User: How does a binder hold a surface where greasy side chains sit right beside charged ones? It has to bury oily groups without stranding any charge. The target here is an HPr family phosphocarrier protein from Planctomycetota, and I have a helical minibinder as the starting baseline.

Target sequence: MSGMGIHRAVATVRNLRGLHMRPLGLIAKKALSFSCDIHVVRGVNRVDAKSLFDLLTLGAEAGVQLSVEASGTDADGAVLQLVALIESDFEALESPVRAV

Starting binder sequence: NKKERLIKFLNEFKDTLFELLSGNTEEAKKKIYEFIKEILELFEKGEKKKMIKAAKKFTKEFKKNYLPPEGVEFFDFIIEQFLEFIKQ

Expert: That mixture is the problem to solve. On the target, Met21, Leu26, Leu52, Phe53 and Leu56 offer oily contacts, while Arg17, Arg22, Lys29 and Asp54 bring charge. The binder answers with two helices. From helix 1, Phe9 packs against the target's Met21, Phe53 and Leu56, while Arg5 pairs with Asp54 and Glu19 with Arg17. From helix 4, Phe74 and Phe77 cover the stretch from Arg22 to Leu32, Phe82 and Phe85 meet Phe53, and Glu73 pairs with Lys29. Everything we discuss, shapes and outcomes alike, is computed, and no experiment has checked it.

User: Start with helix 1. Say what F13V does to the interaction with the target.

Expert: It loosens the predicted interaction, and by a large margin, so Phe13 stays. In the baseline, Phe13 only grazes the target's Met21. Val13 actually settles against Met21 more fully, but the neighboring Glu12 of the binder loses its hydrogen bond to Met21's backbone. My inference is that valine, being smaller, fills the space less well, though the contacts alone don't account for so large a drop.

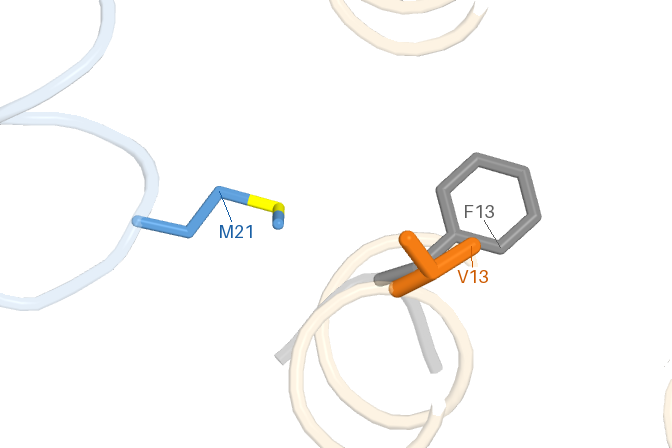
F13V, with the old side chain in gray, the new one in orange and the target's Met21 in blue. Here and below, any dashes link polar atoms that lie close in one sampled model; the text goes by what most predictions agree on, which may be fewer bonds.

User: Is R5F something I'd regret ordering, binding-wise?

Expert: Probably; predicted binding gets worse, and the baseline keeps Arg5. This residue is near the start of helix 1, where it forms a salt bridge with the target's Asp54. Phe5 packs on the target's Thr57 instead. The likely reason is charge: phenylalanine cannot pair with an aspartate.

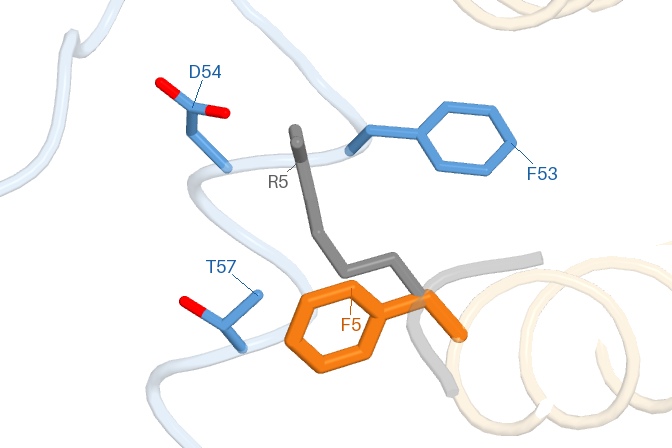
R5F, near the target's Phe53, Asp54 and Thr57.

User: Further along the same helix, does E19W do anything to binding at all?

Expert: Yes, it is predicted to weaken it, so the edit is dropped. Glu19 has a salt bridge with the target's Arg17, though it also sits close to Glu94, another negative charge. Trp19 gives up the salt bridge and packs on the target's Arg22 and Glu94. Perhaps a large aromatic side chain is a poor match for such charged surroundings.

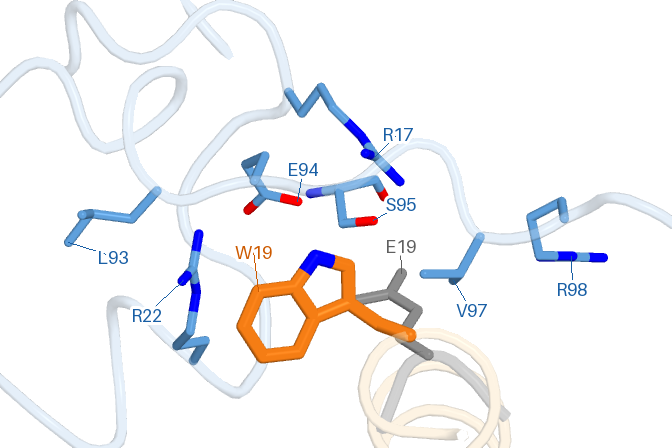
E19W, among target residues including Arg17, Arg22, Glu94 and Arg98.

User: I hope you don't mind my asking, but does pairing E12D with E19A reduce how well the binder holds onto the target?

Expert: Yes, the hold is predicted to be reduced, and neither edit is kept. Glu12 starts with a hydrogen bond to the backbone of the target's Met21, and packs on Met21 and Leu56. Asp12 keeps the packing but loses the hydrogen bond, perhaps because its side chain is shorter. Ala19 loses the salt bridge with Arg17 and merely brushes the target's Ala99. With both changed in one round, the loss can't be assigned to either.

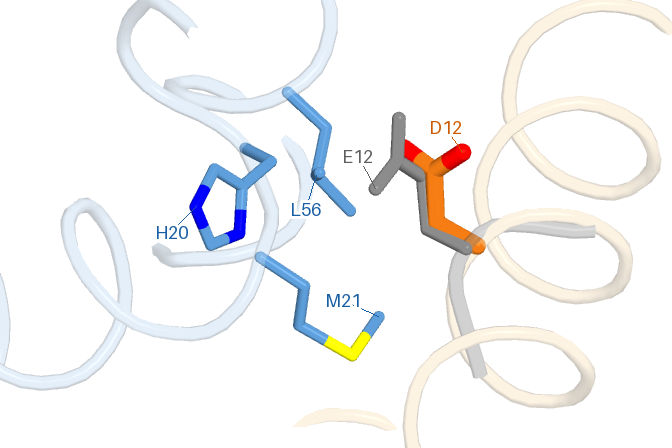
E12D, one of this round's two edits, near the target's His20, Met21 and Leu56.

User: Back to position 5. Rate R5K: helps, hurts, or neutral?

Expert: Helps, by prediction, and plainly enough that Lys5 joins the baseline. The salt bridge with the target's Asp54 survives the swap, and Lys5 also packs on Thr57. On helix 4, the binder's Phe74 now reaches the target's Met21 as well. Keeping the positive charge while gaining some packing is the likeliest explanation.

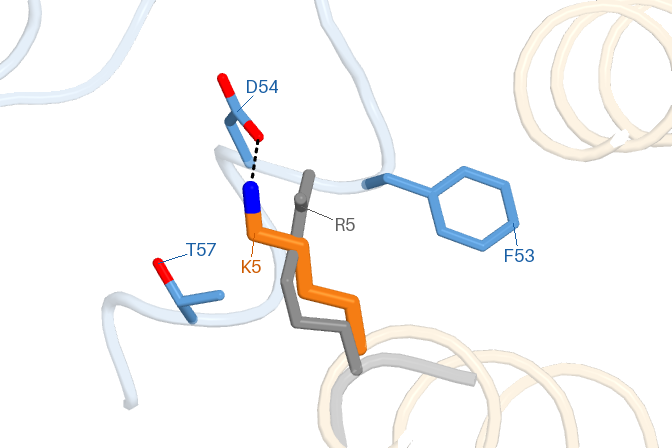
R5K, near the target's Phe53, Asp54 and Thr57.

User: With Lys5 in place, is L6W together with E12S likely to make the binder stickier toward the target?

Expert: No, it is likely to be far less sticky, and the baseline stands. Position 6 changes little at the interface, since both Leu6 and Trp6 just skim the target's Phe53. Ser12 keeps its packing on Met21 but loses Glu12's hydrogen bond there and its contact with Leu56. Elsewhere, the binder's Lys8 comes away from Leu56 and Phe82 from Phe53. Serine may simply be too short to do glutamate's job, but the round can't separate the two edits.

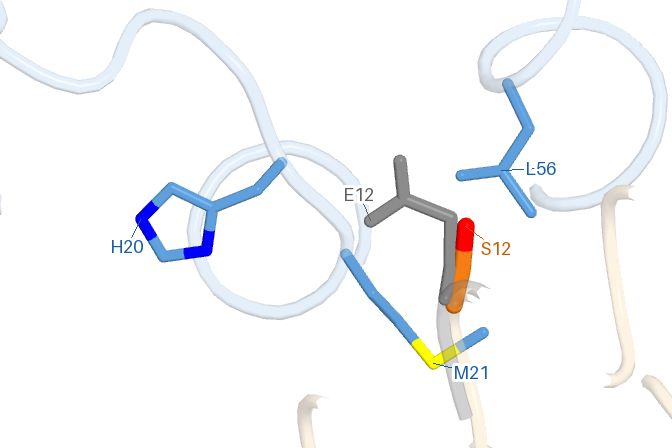
E12S, one of this round's two edits, near the target's His20, Met21 and Leu56.

User: Say what T16F, made along with I52V, does to the interaction with the target.

Expert: It tightens the predicted interaction, a plain gain, and both edits enter the baseline. Position 16 is on helix 1 and packs on the target's Met21 before and after, now with a much larger oily side chain. Position 52 is on helix 3, with no steady target contact either way. On helix 4, Phe74 trades Met21 for the target's Leu26, and Ile78 picks up Leu52. The contacts point toward Phe16, but this round doesn't isolate it.

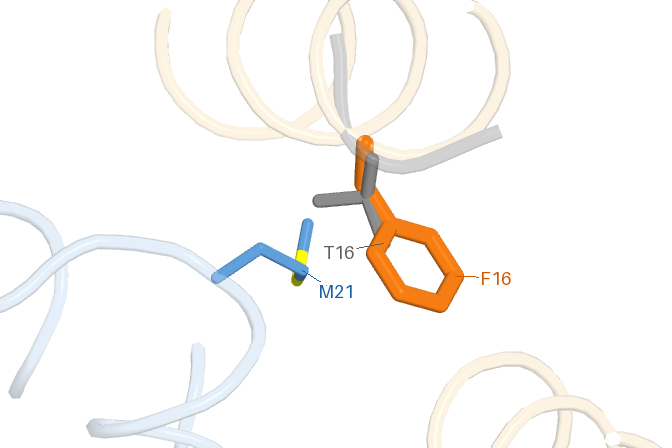
T16F, one of this round's two edits, against the target's Met21.

User: Is E19Q something I'd regret ordering, binding-wise?

Expert: Not really; predicted binding is about unchanged, and the baseline keeps Glu19. Gln19 has no charge, so the salt bridge with the target's Arg17 goes, leaving only a glancing touch on Arg98. That suggests the salt bridge contributes little, and that losing it is not enough to explain why tryptophan did worse here.

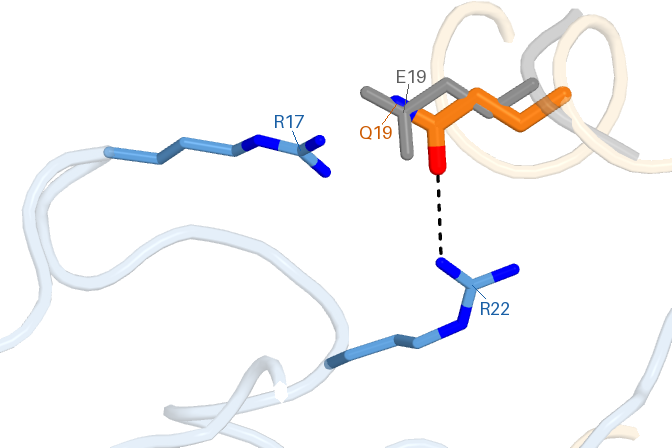
E19Q, near the target's Arg17 and Arg22.

User: At the start of helix 4, does G71A do anything to binding at all?

Expert: Not really, it's predicted to be neutral, and Gly71 stays. The glycine only grazes the target's Val97, and Ala71 has no steady contact at all. The binder's Glu12 also stops packing on His20 in this round. With so little contact here to begin with, a small change probably has little to disturb.

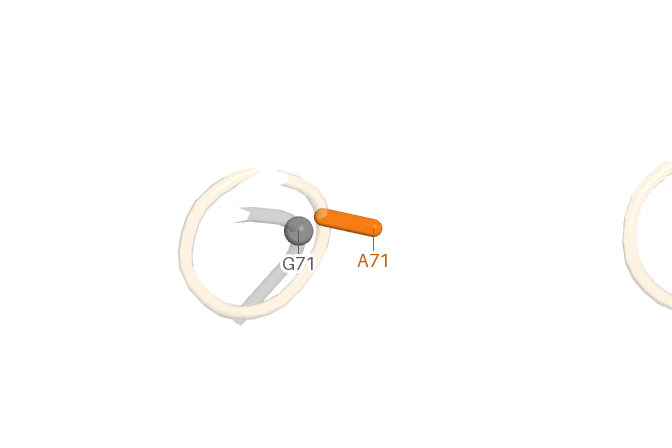
G71A, where no target residue is close enough to be drawn.

User: I hope you don't mind my asking, but does I78L combined with F85L reduce how well the binder holds onto the target?

Expert: Yes, the hold is predicted to be much reduced, and the baseline keeps both residues. On helix 4, Ile78 packs on the target's Met21 and Leu52; Leu78 keeps Met21 but loses Leu52. Leu85 still packs on Phe53, as Phe85 did, though without an aromatic ring. The binder's Phe13 also loses Met21, and its Phe74 loses Leu26. Leucine is just as oily as isoleucine, so shape may matter here, but the two edits can't be told apart.

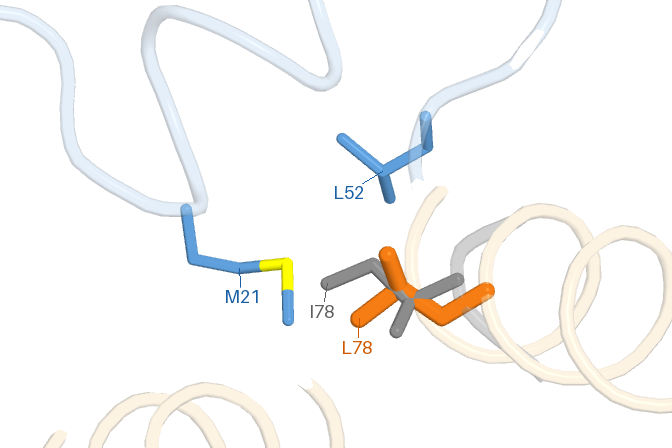
I78L, one of this round's two edits, near the target's Met21 and Leu52.

User: Rate F9I with F13M: helps, hurts, or neutral?

Expert: Hurts, and badly, by prediction; both phenylalanines stay. Phe9 spans the target's Met21, Phe53 and Leu56, but Ile9 keeps only Phe53. Met13 does pack on Met21 and Phe53, one more residue than Phe13 reaches. Meanwhile, the binder's Glu12 lets go of His20 and Met21, and Ile78 of Leu52. Isoleucine's smaller size probably matters, though the blame is shared between two edits.

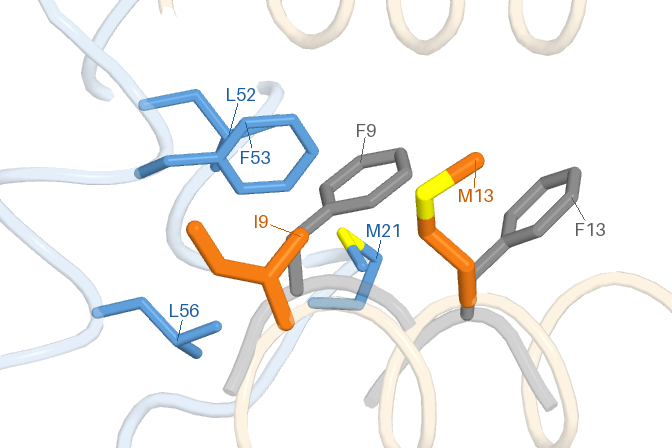
F9I and F13M, near the target's Met21, Leu52, Phe53 and Leu56.

User: Is K8Q likely to make the binder stickier toward the target?

Expert: No, stickiness is likely unchanged, so Lys8 remains. This helix 1 residue packs on the target's Leu56. Gln8 does the same, and its side chain adds a hydrogen bond to Leu56's backbone. That extra bond brings no predicted gain, and the loss of the positive charge brings no penalty. Lys8 has no charged partner on the target, which may be why.

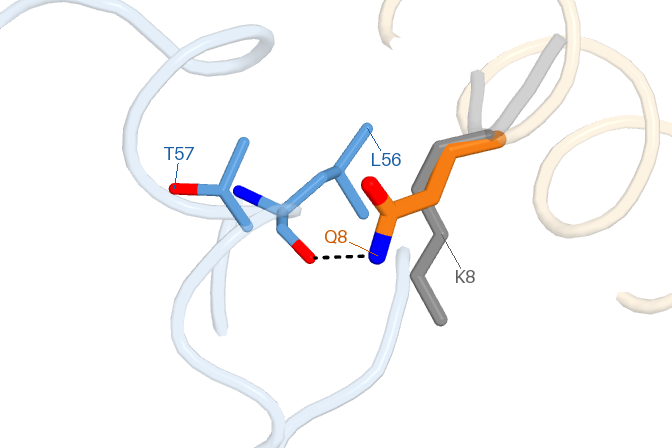
K8Q, near the target's Leu56 and Thr57.

User: On helix 4, say what F74Y does to the interaction with the target.

Expert: It loosens the predicted interaction by a large margin, and Phe74 stays. Phe74 packs on the target's Arg22, Gly25 and Leu26. Tyr74 keeps the first two, loses Leu26, and gains side-chain hydrogen bonds to the backbone of Met21, Arg22 and Gly25. On paper that looks like a fair trade, yet the prediction says otherwise. A likely cause is the added hydroxyl, a polar group where the phenylalanine was purely oily.

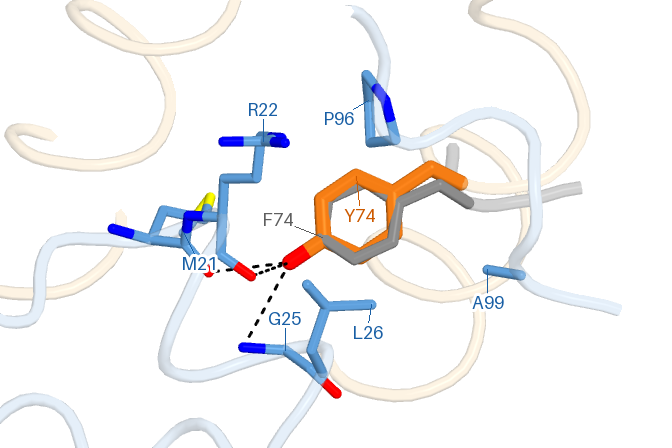
F74Y, near target residues including Met21, Arg22, Gly25 and Leu26.

User: Is F16T with F77V something I'd regret ordering, binding-wise?

Expert: Probably; predicted binding gets worse, and neither edit is kept. Thr16 moves from the target's Met21 to Arg22. On helix 4, Phe77 packs on Gly25, Ala28, Lys29 and Leu32, while Val77 holds only Lys29. The binder's Gln81 gains contacts at Lys50 and Ser51, but Phe74 loses Gly25 and Leu26. Both edits put a smaller side chain where a large oily one was, which probably costs buried surface. How much each one costs is not resolved.

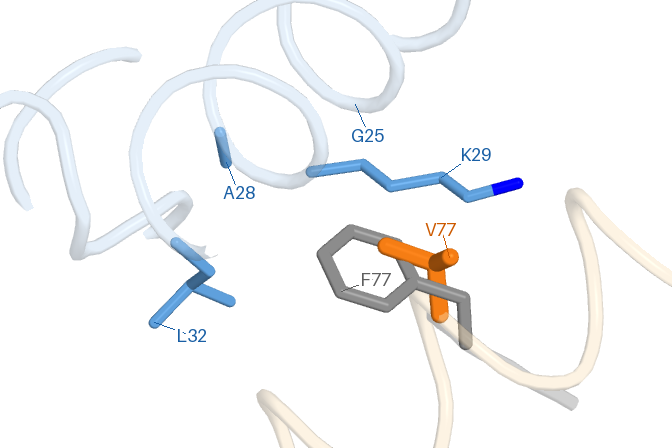
F77V, one of this round's two edits, near the target's Gly25, Ala28, Lys29 and Leu32.

User: Does F77V do anything to binding at all when it comes with I78L?

Expert: Yes, it is predicted to weaken it greatly, and the baseline is unchanged. Val77 now only skims the target's Gly25 and Lys29, and Leu78 again keeps Met21 but loses Leu52. On helix 1, the binder's Phe13 and Phe16 both come off Met21. Valine is probably too small to replace Phe77, but the round doesn't give either edit its own share.

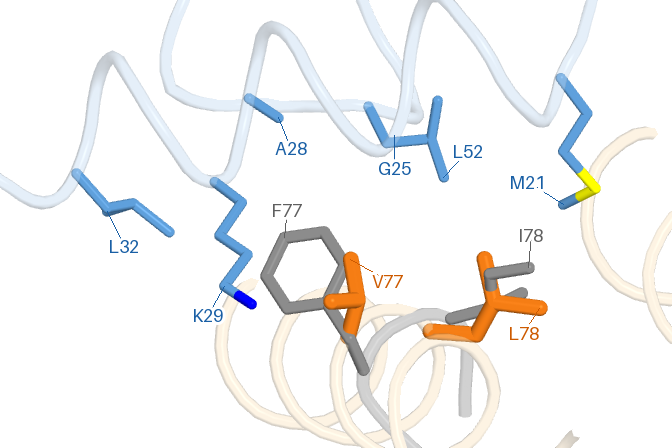
F77V and I78L, near target residues including Met21, Ala28, Lys29, Leu32 and Leu52.

User: I hope you don't mind my asking, but does F85M on its own reduce how well the binder holds onto the target?

Expert: Yes, the hold is predicted to be reduced, so Phe85 stays. Near the end of helix 4, Phe85 packs on the target's Phe53, and so does Met85. The listed contacts don't explain the loss. One possibility is that a ring suits this aromatic partner better than a flexible chain does.

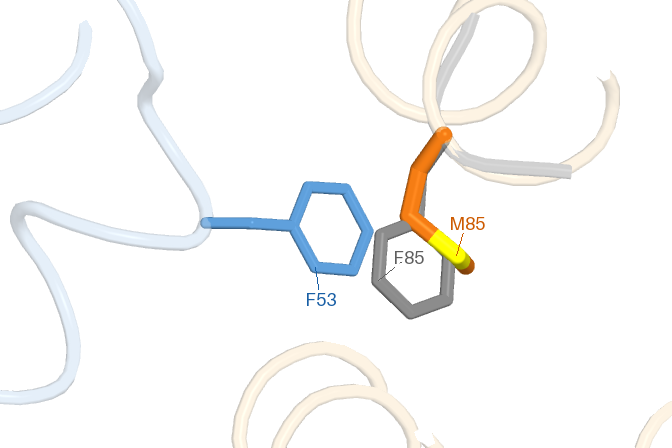
F85M, against the target's Phe53.

User: Rate K64A with F82L: helps, hurts, or neutral?

Expert: Neutral, by prediction, and the baseline keeps Lys64 and Phe82. Position 64, on helix 3, has no steady contact with the target before or after. On helix 4, Phe82 packs on the target's Phe53, while Leu82 scarcely reaches it, and the binder's Ile78 lets go of Leu52. The phenylalanine at 82 seems to matter less than its contact suggests, unless K64A offsets a loss.

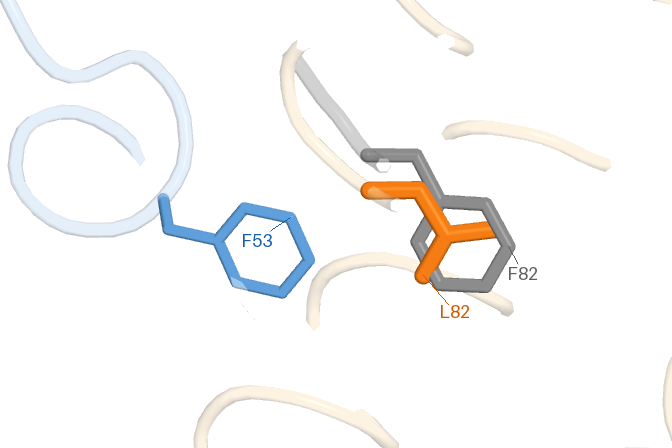
F82L, one of this round's two edits, near the target's Phe53.

User: Is F9V with E19Y likely to make the binder stickier toward the target?

Expert: No, it is likely to be far less sticky, and both edits are dropped. Phe9 is the residue that touches the target's Met21, Phe53 and Leu56, and Glu19 pairs with Arg17. For this variant the model doesn't settle on a trustworthy arrangement, so there are no new contacts to read. Valine's smaller size at position 9 is a plausible cause, but Tyr19 may contribute too.

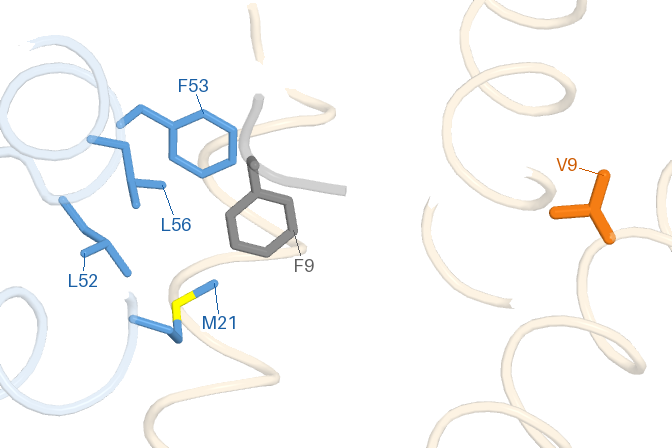
F9V, one of this round's two edits, laid onto the earlier design's pose near the target's Met21, Leu52, Phe53 and Leu56.

User: Say what F85Y does to the interaction with the target.

Expert: It loosens the predicted interaction, a plain loss, and Phe85 stays. Tyr85 keeps both the ring and the contact with the target's Phe53, so aromaticity alone isn't enough. The binder's Phe13 loses Met21 in this round. The likely culprit is the hydroxyl, which adds polarity beside an oily partner.

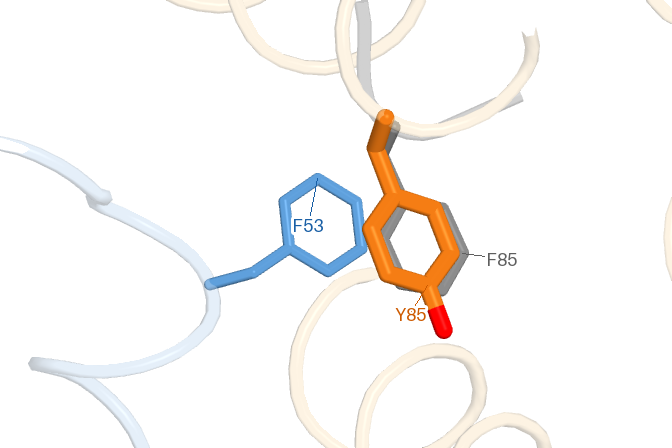
F85Y, against the target's Phe53.

User: Which design is the best overall, then?

Expert: It is the baseline that carries R5K, T16F and I52V, predicted to be far better than the starting design.

Best design sequence: NKKEKLIKFLNEFKDFLFELLSGNTEEAKKKIYEFIKEILELFEKGEKKKMVKAAKKFTKEFKKNYLPPEGVEFFDFIIEQFLEFIKQ

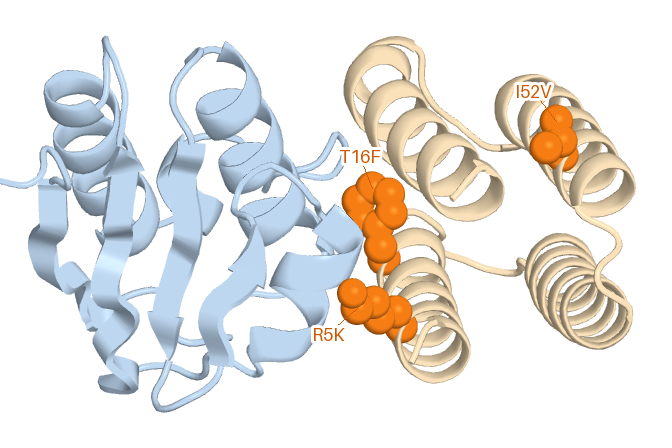
The whole complex, with the target in pale blue, the binder in pale orange and the side chains that differ from the start as orange spheres.

User: So what does this target want from a binder?

Expert: Above all, the predictions favor large, purely oily side chains facing its greasy patches. Phe13, Phe74 and Phe85 have the clearest support, because single edits at each lowered predicted binding: valine at 13, tyrosine at 74, and methionine or tyrosine at 85. So avoid shrinking Phe13, and avoid adding a hydroxyl at 74 or 85.

Phe9, Phe77 and Ile78 look important too, since every round that changed them did worse, but always alongside another edit. Phe16 belongs with them more tentatively: it arrived in a winning pair, and its removal came in a losing one. Phe82 seems more forgiving, as leucine there cost nothing visible when paired with K64A.

For charge, position 5 wants a positive side chain facing the target's Asp54, with lysine predicted to beat arginine, and phenylalanine to do worse. Glu12 is worth keeping, since both shorter replacements came in losing pairs. At 19, the charge looks dispensable, because glutamine did as well as glutamate, but tryptophan is best avoided. Positions 8 and 71 tolerate the single changes tried. Glu73, which pairs with the target's Lys29, and Gln81, which bonds to Leu52's backbone, were never varied, so their value remains open.

The last lesson is that more contacts don't guarantee a better design. Tyr74 gained hydrogen bonds and was still predicted to bind far worse, while Gln8 gained one and stayed level. On this surface, the predictions favor keeping the oily contacts well filled before adding polar ones.